User: The target is a bacterial DUF2147 domain-containing protein: MTINTFKCLLSFALLGAASCFAQMTPVGTWHTIDDNTGEAKAEIQIVDKGGVLSGRVVKSLRNDPNARKTCDDCKDDRKGQDIIGMEIIRGVKPEPLTEHLWAGGGKILDPENGKDYTVKMVPKEGGKKLQVRGYMGPFYRTQTWLRQP

The starting nanobody, numbered sequentially rather than by an antibody scheme, is: QVQLVETGGGLVQPGGSLRLSCTASGFTISKDEMNWVRQAPGKGLEWLSGIDGDEGTGYYADSVKGRFTISRDNAKNTLYLQMNSLQPDDTAVYFCAKHPDSDFLLGYDPLDFGYWGQGTQVTVSS

Predicted complex (target, then binder):
């Protein structure tokens, strides 16, 4: 939101500009985090394509020589494609009546098992964190992603 | 080792109340997303409530919203489910549950609970 682009102009003299772009939006570059170890697992870029958010795997941050490199269990056009560069977030839209909620029936793919989940996203802590919640019926599971400059 | 132990079940009349406890060991309950689920006789699992690991915000299935309250006591590493206005169709085995940490790049199957308690029986009889 708004530490507005207008208010960033007042901040330029302080040269703390990196945090001026931490906005209450899922748009940006994120690291997914292992909840047990605190280690970053992947870098995800989310962009706004005409009001609909799209997210792609930019790179893996894991040192696992046995990690999958392709989505062998995907059931659509992504089957057998490289996980790096893959669009894994599709159709996510702002909810008009709920501030800071992005959902709209959008989906997130887990490229390691080929399953899509309905997803809800909520920026937290002034946009430094992103709550990413995947659903199967009423059951859900939540990750917290960390914004990257 | 992660362990979860439920207590507090029992026999109660319709309209009554019970408070379930889930004592956790092997992890810090305030840092994890925790869930209550139940299984009625001859039925599948029903998700009831969850509490997130950062803000402690509680979430509820429509079937229990307003009657059940999830909470935790971080000093005792214990999760609670306060159940009010109990009815016969609340009869079930109640479990607290935690997802395993994911090895996957992104979200894991929300139905895959890697850690469960033994369950505690709640019987609501008229």
């Amino acid at each position: 939101m708004t530490i507005n682009t207008f208010k960033c102009l007042l901040s330029f003299a302080l040269l703390g500009a990196a945090s001026c772009f931490a906005q209450m939006t899922p748009v940006g570059t994120w690291h997914t985090i292992d909840d047990n170890t605190g280690e970053a697992k992947a870098e995800i870029q989310i962009v706004d394509k005409g009001g609909v958010l799209s997210g792609r795997v930019v790179k893996s941050l894991r040192n696992d020589p046995n990690a999958r490199k392709t989505c062998d269990d995907c059931k659509d056009d992504r089957k057998g494609q490289d996980i790096i560069g893959m669009e894994i977030i599709r159709g996510v839209k702002p909810e008009p009546l709920t501030e800071h909620l992005w959902a709209g029936g959008g989906k997130i793919l887990d490229p390691e098992n080929g399953k899509d989940y309905t997803v809800k996203m909520v920026p937290k802590e002034g946009g430094k964190k992103l709550q990413v919640r995947g659903y199967m019926g009423p059951f859900y599971r939540t990750q917290t992603w960390l914004r990257q400059p | 080792q992660v362990q979860l132990v439920e207590t507090g079940g029992g026999l109660v009349q319709p309209g009554g109340s019970l408070r379930l406890s889930c004592t956790a060991s092997g992890f810090t309950i305030s840092k994890d997303e925790m869930n209550w689920v139940r299984q009625a006789p001859g039925k599948g699992l029903e998700w009831l409530s969850g509490i997130d690991g950062d803000e402690g915000t509680g979430y509820y299935a429509d079937s229990v919203k307003g009657r059940f309250t999830i909470s935790r006591d971080n000093a005792k590493n214990t999760l609670y489910l306060q159940m009010n206005s109990l009815q016969p169709d609340d009869t079930a085995v109640y479990f607290c549950a935690k997802h395993p940490d994911s090895d996957f790049l992104l979200g894991y199957d929300p139905l895959d609970f890697g850690y469960w308690g033994q369950g505690t029986q709640v019987t609501v009889s008229s």

All structures and binding outcomes here are computed predictions, not laboratory measurements.

Does the nanobody mutant p.Glu33Gln outperform the starting design at binding?

Expert: No, it is predicted to underperform badly. In CDR1, Glu33 forms a salt bridge with target Arg133, rests against Tyr140 and hydrogen-bonds to Thr142. Glutamine is similar in size but neutral, and the mutant cannot be placed reliably, suggesting that the carboxylate matters. The starting design remains the baseline.

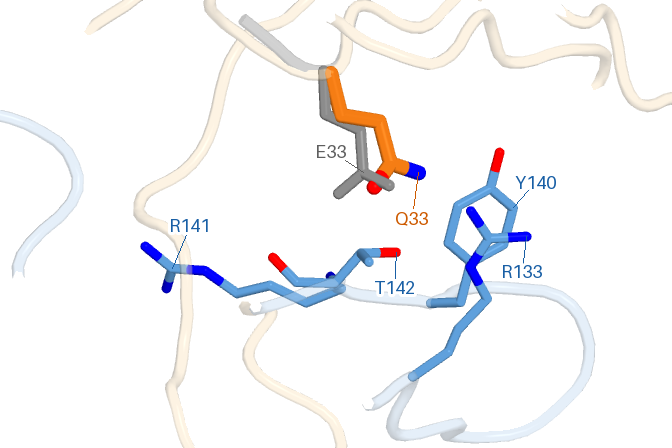
The p.Glu33Gln mutant is overlaid on the baseline pose, with the old side chain gray, the new one orange, and target Arg133, Tyr140, Arg141 and Thr142 blue. The close-ups each come from a single predicted structure, whose polar contacts are dashed; the description keeps to bonds found in a majority of the models.

User: Which binds more strongly, p.Phe104Ser or the baseline?

Expert: The mutant is predicted to be stronger and becomes the baseline. In CDR3, Phe104 lies against target Asp110, Glu112 and Asn113. Serine keeps the backbone hydrogen bond to target Lys41 and adds a hydrogen bond to Asp110. A small hydroxyl group probably suits this polar, acidic patch better than an aromatic ring.

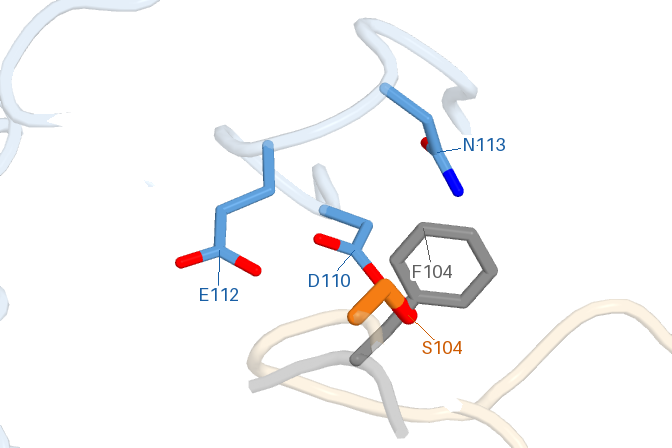
The p.Phe104Ser site is shown with target Asp110, Glu112 and Asn113.

User: Does p.Pro110Leu improve recognition of the target?

Expert: No, predicted recognition worsens sharply. Pro110 in CDR3 nestles among target Tyr117, Tyr135, Met136, Phe139 and Tyr140. Leucine reaches Gly134 and Arg141 but loses Phe139 and Tyr140, while binder Lys98 and His99 lose hydrogen bonds to target Asn36. Proline stays, its compact ring apparently fitting this aromatic surface better.

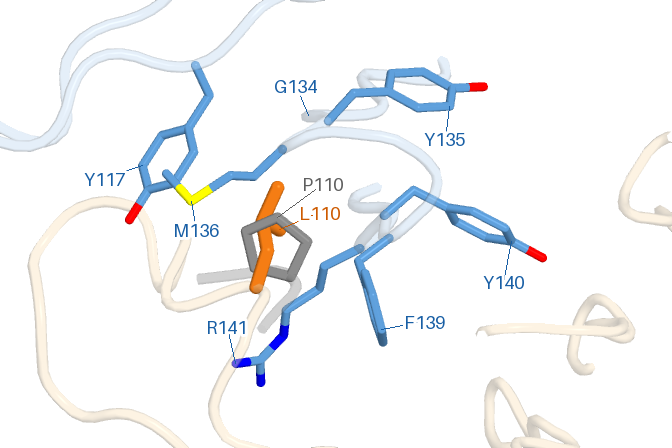
The p.Pro110Leu substitution appears among target residues including Tyr117, Met136, Phe139 and Tyr140.

User: Say whether p.Ser102Arg raises binding.

Expert: It doesn't; computed binding is flat, so serine stays. The backbone of CDR3 Ser102 hydrogen-bonds to target Lys41, which arginine only grazes. Binder Asp103 gains a salt bridge with target Arg62, but binder Ser104 loses its hydrogen bond to target Asp110, and like charges approach elsewhere. These changes may cancel out.

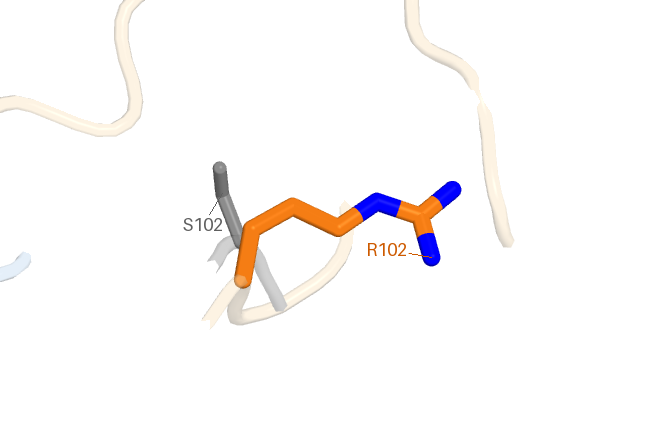
The p.Ser102Arg site is shown, with no target residue close enough to draw.

User: Does p.Asp109Met undermine what the baseline does well?

Expert: Yes, it severely undermines predicted binding and is dropped. Asp109 in CDR3 forms a salt bridge with target Lys115. Methionine has no charge to offer that lysine, which may explain why no dependable binding arrangement emerges.

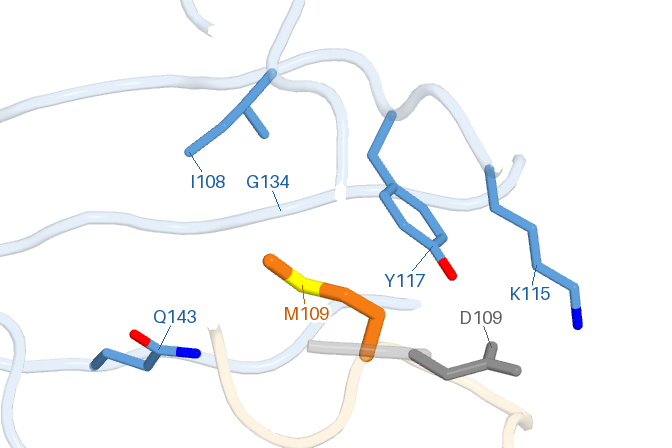
The p.Asp109Met site is drawn with target Ile108, Lys115, Tyr117, Gly134 and Gln143.

User: Does p.Lys98Arg outperform the baseline?

Expert: No, it is expected to underperform, so lysine remains. Lys98, at the base of CDR3, hydrogen-bonds to target Asn36, whereas arginine hardly meets it. Binder Glu33 also loses its packing against target Thr142. Since the charge is unchanged, the likely problem is the shape of arginine's broader tip.

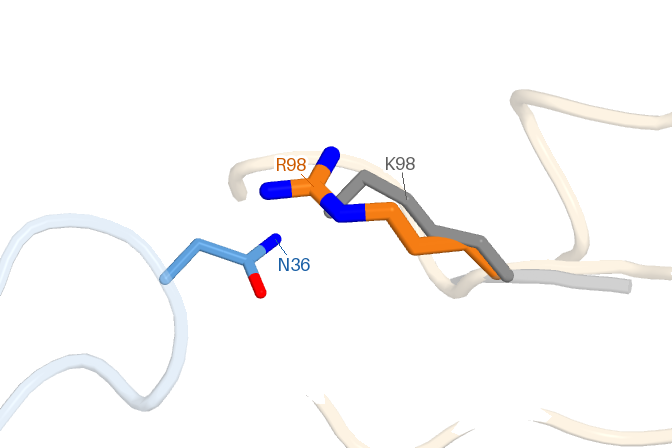
The p.Lys98Arg substitution is shown beside target Asn36.

User: Rank p.Leu106Arg against the baseline.

Expert: The baseline is predicted to bind far more strongly and is kept. Leu106 in CDR3 sits against target Ile88, Ile108 and Asp110, with a backbone hydrogen bond to Gln143. With arginine, the nanobody's placement is uncertain. Putting a charge against those isoleucines is probably costly, even with an aspartate nearby.

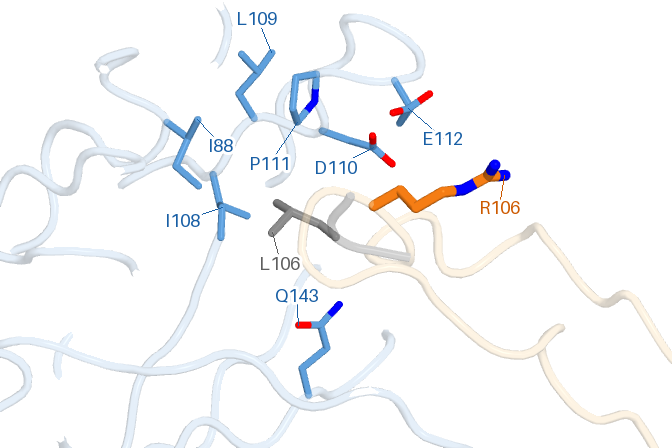
The p.Leu106Arg site appears with target residues including Ile88, Ile108, Asp110 and Gln143.

User: Does p.Asp32His confer better recognition?

Expert: Yes, modelled recognition improves, and this mutant becomes the baseline. Asp32 in CDR1 only brushes target Asp35 and Asn36, whereas histidine both leans on Asn36 and hydrogen-bonds to it. The gain plausibly comes from that closer fit, perhaps helped by removing a negative charge near Asp35.

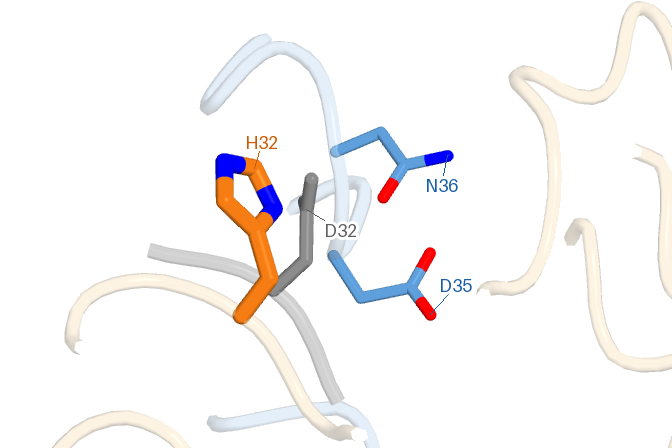
The p.Asp32His substitution is shown with target Asp35 and Asn36.

User: Does p.Leu106His raise binding?

Expert: It doesn't; it greatly lowers predicted binding, so leucine stays. Histidine keeps the backbone hydrogen bond to target Gln143 but trades leucine's contacts with Ile88, Ile108, Asp110 and Pro111 for Glu112. Binder Lys98 and His99 also lose hydrogen bonds. As with arginine, a polar side chain seems ill suited to this largely hydrophobic spot.

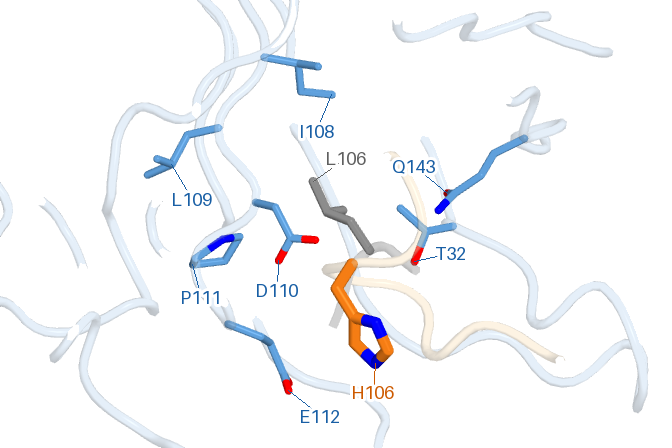
The p.Leu106His site is drawn with target residues including Ile108, Pro111, Glu112 and Gln143.

User: Does p.Asp112Glu undermine the baseline's binding?

Expert: No, it is predicted to keep pace, though it is not carried forward. Asp112 in CDR3 has only glancing contact with target Arg141, and glutamate makes no lasting contact with the target. The position looks peripheral, so either acid can apparently serve.

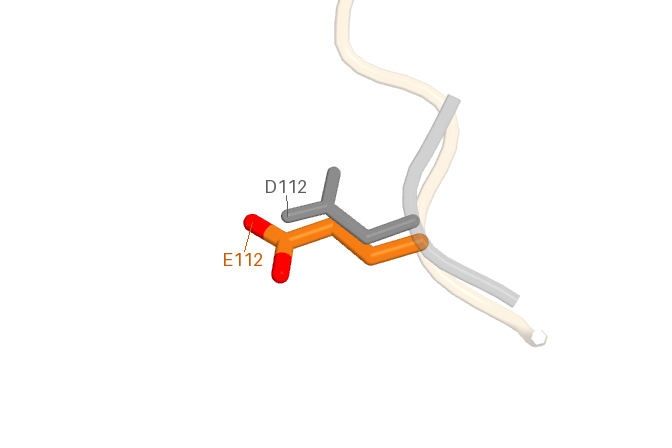
The p.Asp112Glu substitution appears with no target residue near enough to include.

User: Does p.Asp109Ile outperform the baseline?

Expert: No, its computed binding falls far short, and aspartate stays. Isoleucine cannot form the salt bridge with target Lys115, and the complex has no trustworthy geometry. Both branched isoleucine and flexible methionine fare poorly here, pointing to the missing carboxylate as the shared cause.

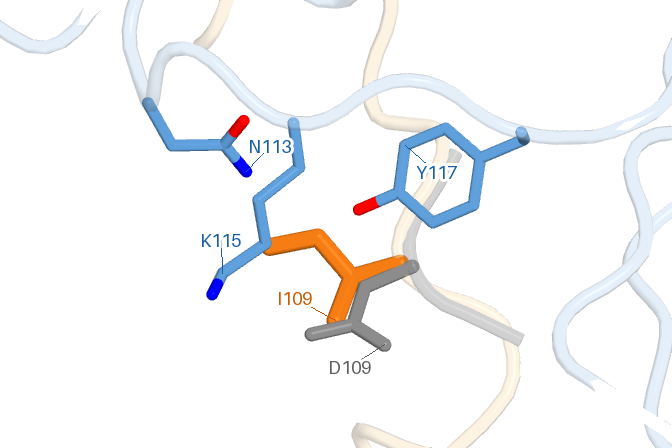
The p.Asp109Ile site is shown with target Asn113, Lys115 and Tyr117.

User: Which is the stronger binder, p.Glu33Trp or the baseline?

Expert: The baseline, by a wide predicted margin, so it stands. At this stage, binder Glu33 contacts target Tyr140 and hydrogen-bonds to Thr142, despite lying near the like-charged Asp35. Tryptophan leaves the binding mode unresolved. Its bulk may hurt, but glutamine's result suggests that losing the carboxylate is damaging in itself.

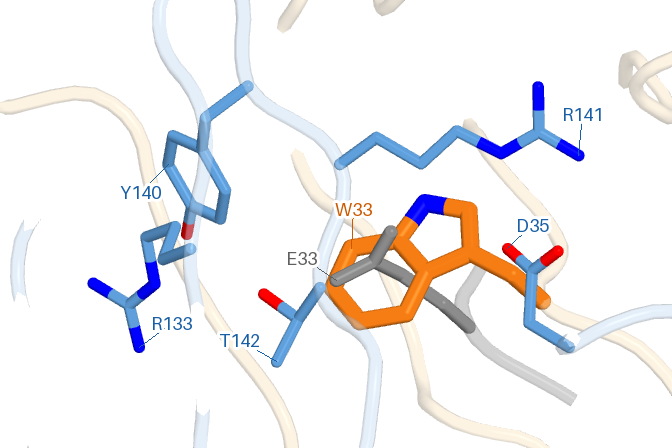
The p.Glu33Trp substitution is drawn with target Asp35, Arg133, Tyr140, Arg141 and Thr142.

User: Does p.Ser104Asp improve recognition?

Expert: No, predicted recognition is much worse, so serine is retained. Binder Ser104 hydrogen-bonds to target Asp110 and, through its backbone, to Lys41. The mutant cannot be positioned with confidence. Aspartate replaces a hydrogen-bond donor with a negative charge, which Asp110 probably repels.

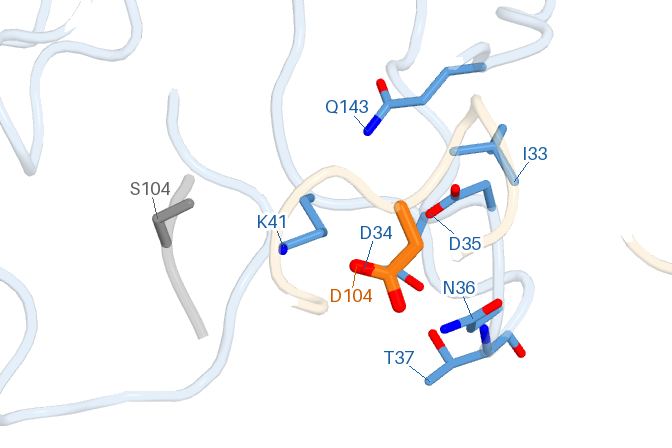
The p.Ser104Asp mutant is overlaid on the baseline pose, with target residues including Asp34, Asp35, Asn36 and Lys41.

User: Say whether p.Pro100Ala raises binding.

Expert: It does in the predictions, making this mutant the baseline. Either residue at this CDR3 position makes backbone hydrogen bonds to target Asn36 and Arg141, so the local contacts don't explain the gain. Elsewhere, binder Pro110 gains contact with Arg141 and binder Asp101 no longer sits near the like-charged target Asp34, although binder His99 loses a hydrogen bond to target Tyr140. Alanine may let the loop settle more comfortably.

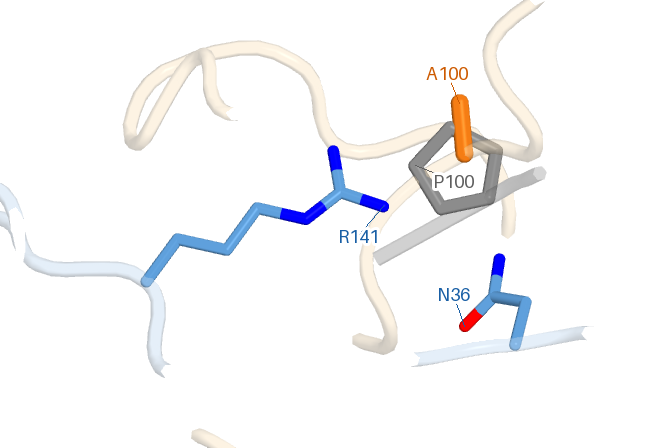
The p.Pro100Ala site appears beside target Asn36 and Arg141.

User: Does p.Leu106Met undermine the baseline's hold on the target?

Expert: No, modelled binding keeps pace, and leucine stays. Methionine retains contact with target Ile88 and Asp110 and the backbone hydrogen bond to Gln143, exchanging Ile108 and Pro111 for Trp145. Neighboring binder Gly107 and Tyr108 lose hydrogen bonds without evident net cost. Set beside arginine and histidine, this suggests that hydrophobic character matters more here than exact shape.

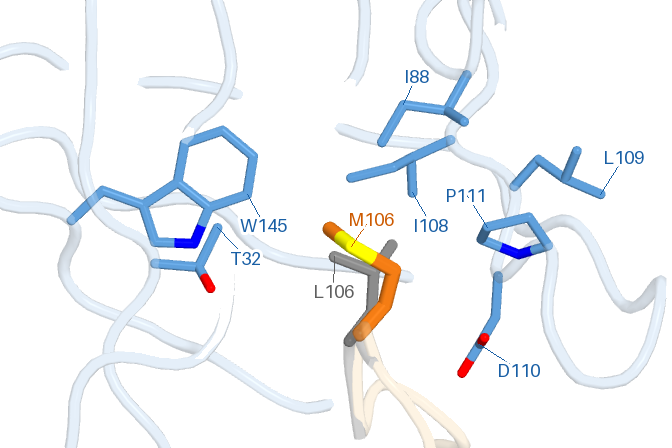
The p.Leu106Met substitution is shown with target residues including Ile88, Ile108, Asp110 and Trp145.

User: Which design is best overall?

Expert: The one combining p.Asp32His, p.Pro100Ala and p.Phe104Ser. It has a confidently modelled interface and is predicted to bind far better than the start.

Its sequence is: QVQLVETGGGLVQPGGSLRLSCTASGFTISKHEMNWVRQAPGKGLEWLSGIDGDEGTGYYADSVKGRFTISRDNAKNTLYLQMNSLQPDDTAVYFCAKHADSDSLLGYDPLDFGYWGQGTQVTVSS

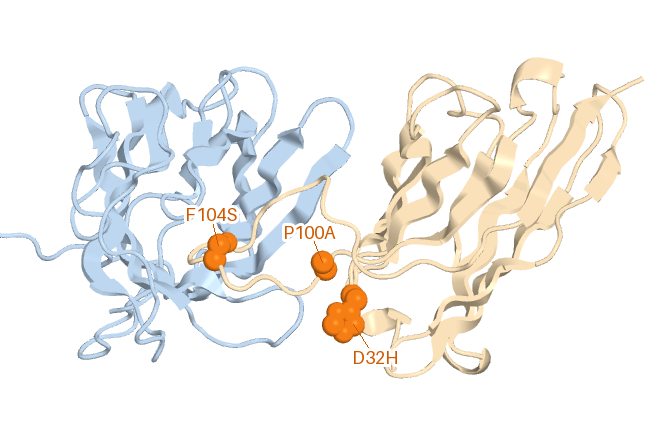
The whole final complex shows the target in pale blue and the binder in pale orange, with side chains that differ from the start as orange spheres.

User: What does this target want from a binder?

Expert: The predictions favor an interface carried mainly by CDR3, combining hydrophobic packing with well-placed acids. Binder position 106 needs a nonpolar side chain, leucine or methionine, near target Ile88. Binder Pro110 suits the aromatic surface around target Tyr117, Phe139 and Tyr140. The key binder acids are Asp109, paired with target Lys115, and CDR1 Glu33, hydrogen-bonded to target Thr142.

Around these, the predictions favor a small hydrogen-bond donor at binder position 104, facing target Asp110, and binder His32, Lys98 and Ala100 around target Asn36. Binder Trp47, Leu105, Tyr108, Leu111 and Phe113 add packing, while Asp52 and Glu55 add salt bridges, though no mutant tests them. Positions 102 and 112 tolerate the substitutions tried.

In the binder, the predictions argue against removing the carboxylate at 33 or 109, putting polar or charged groups at 106, placing an acid or a large aromatic ring at 104, and substituting bulkier side chains at 98 or 110.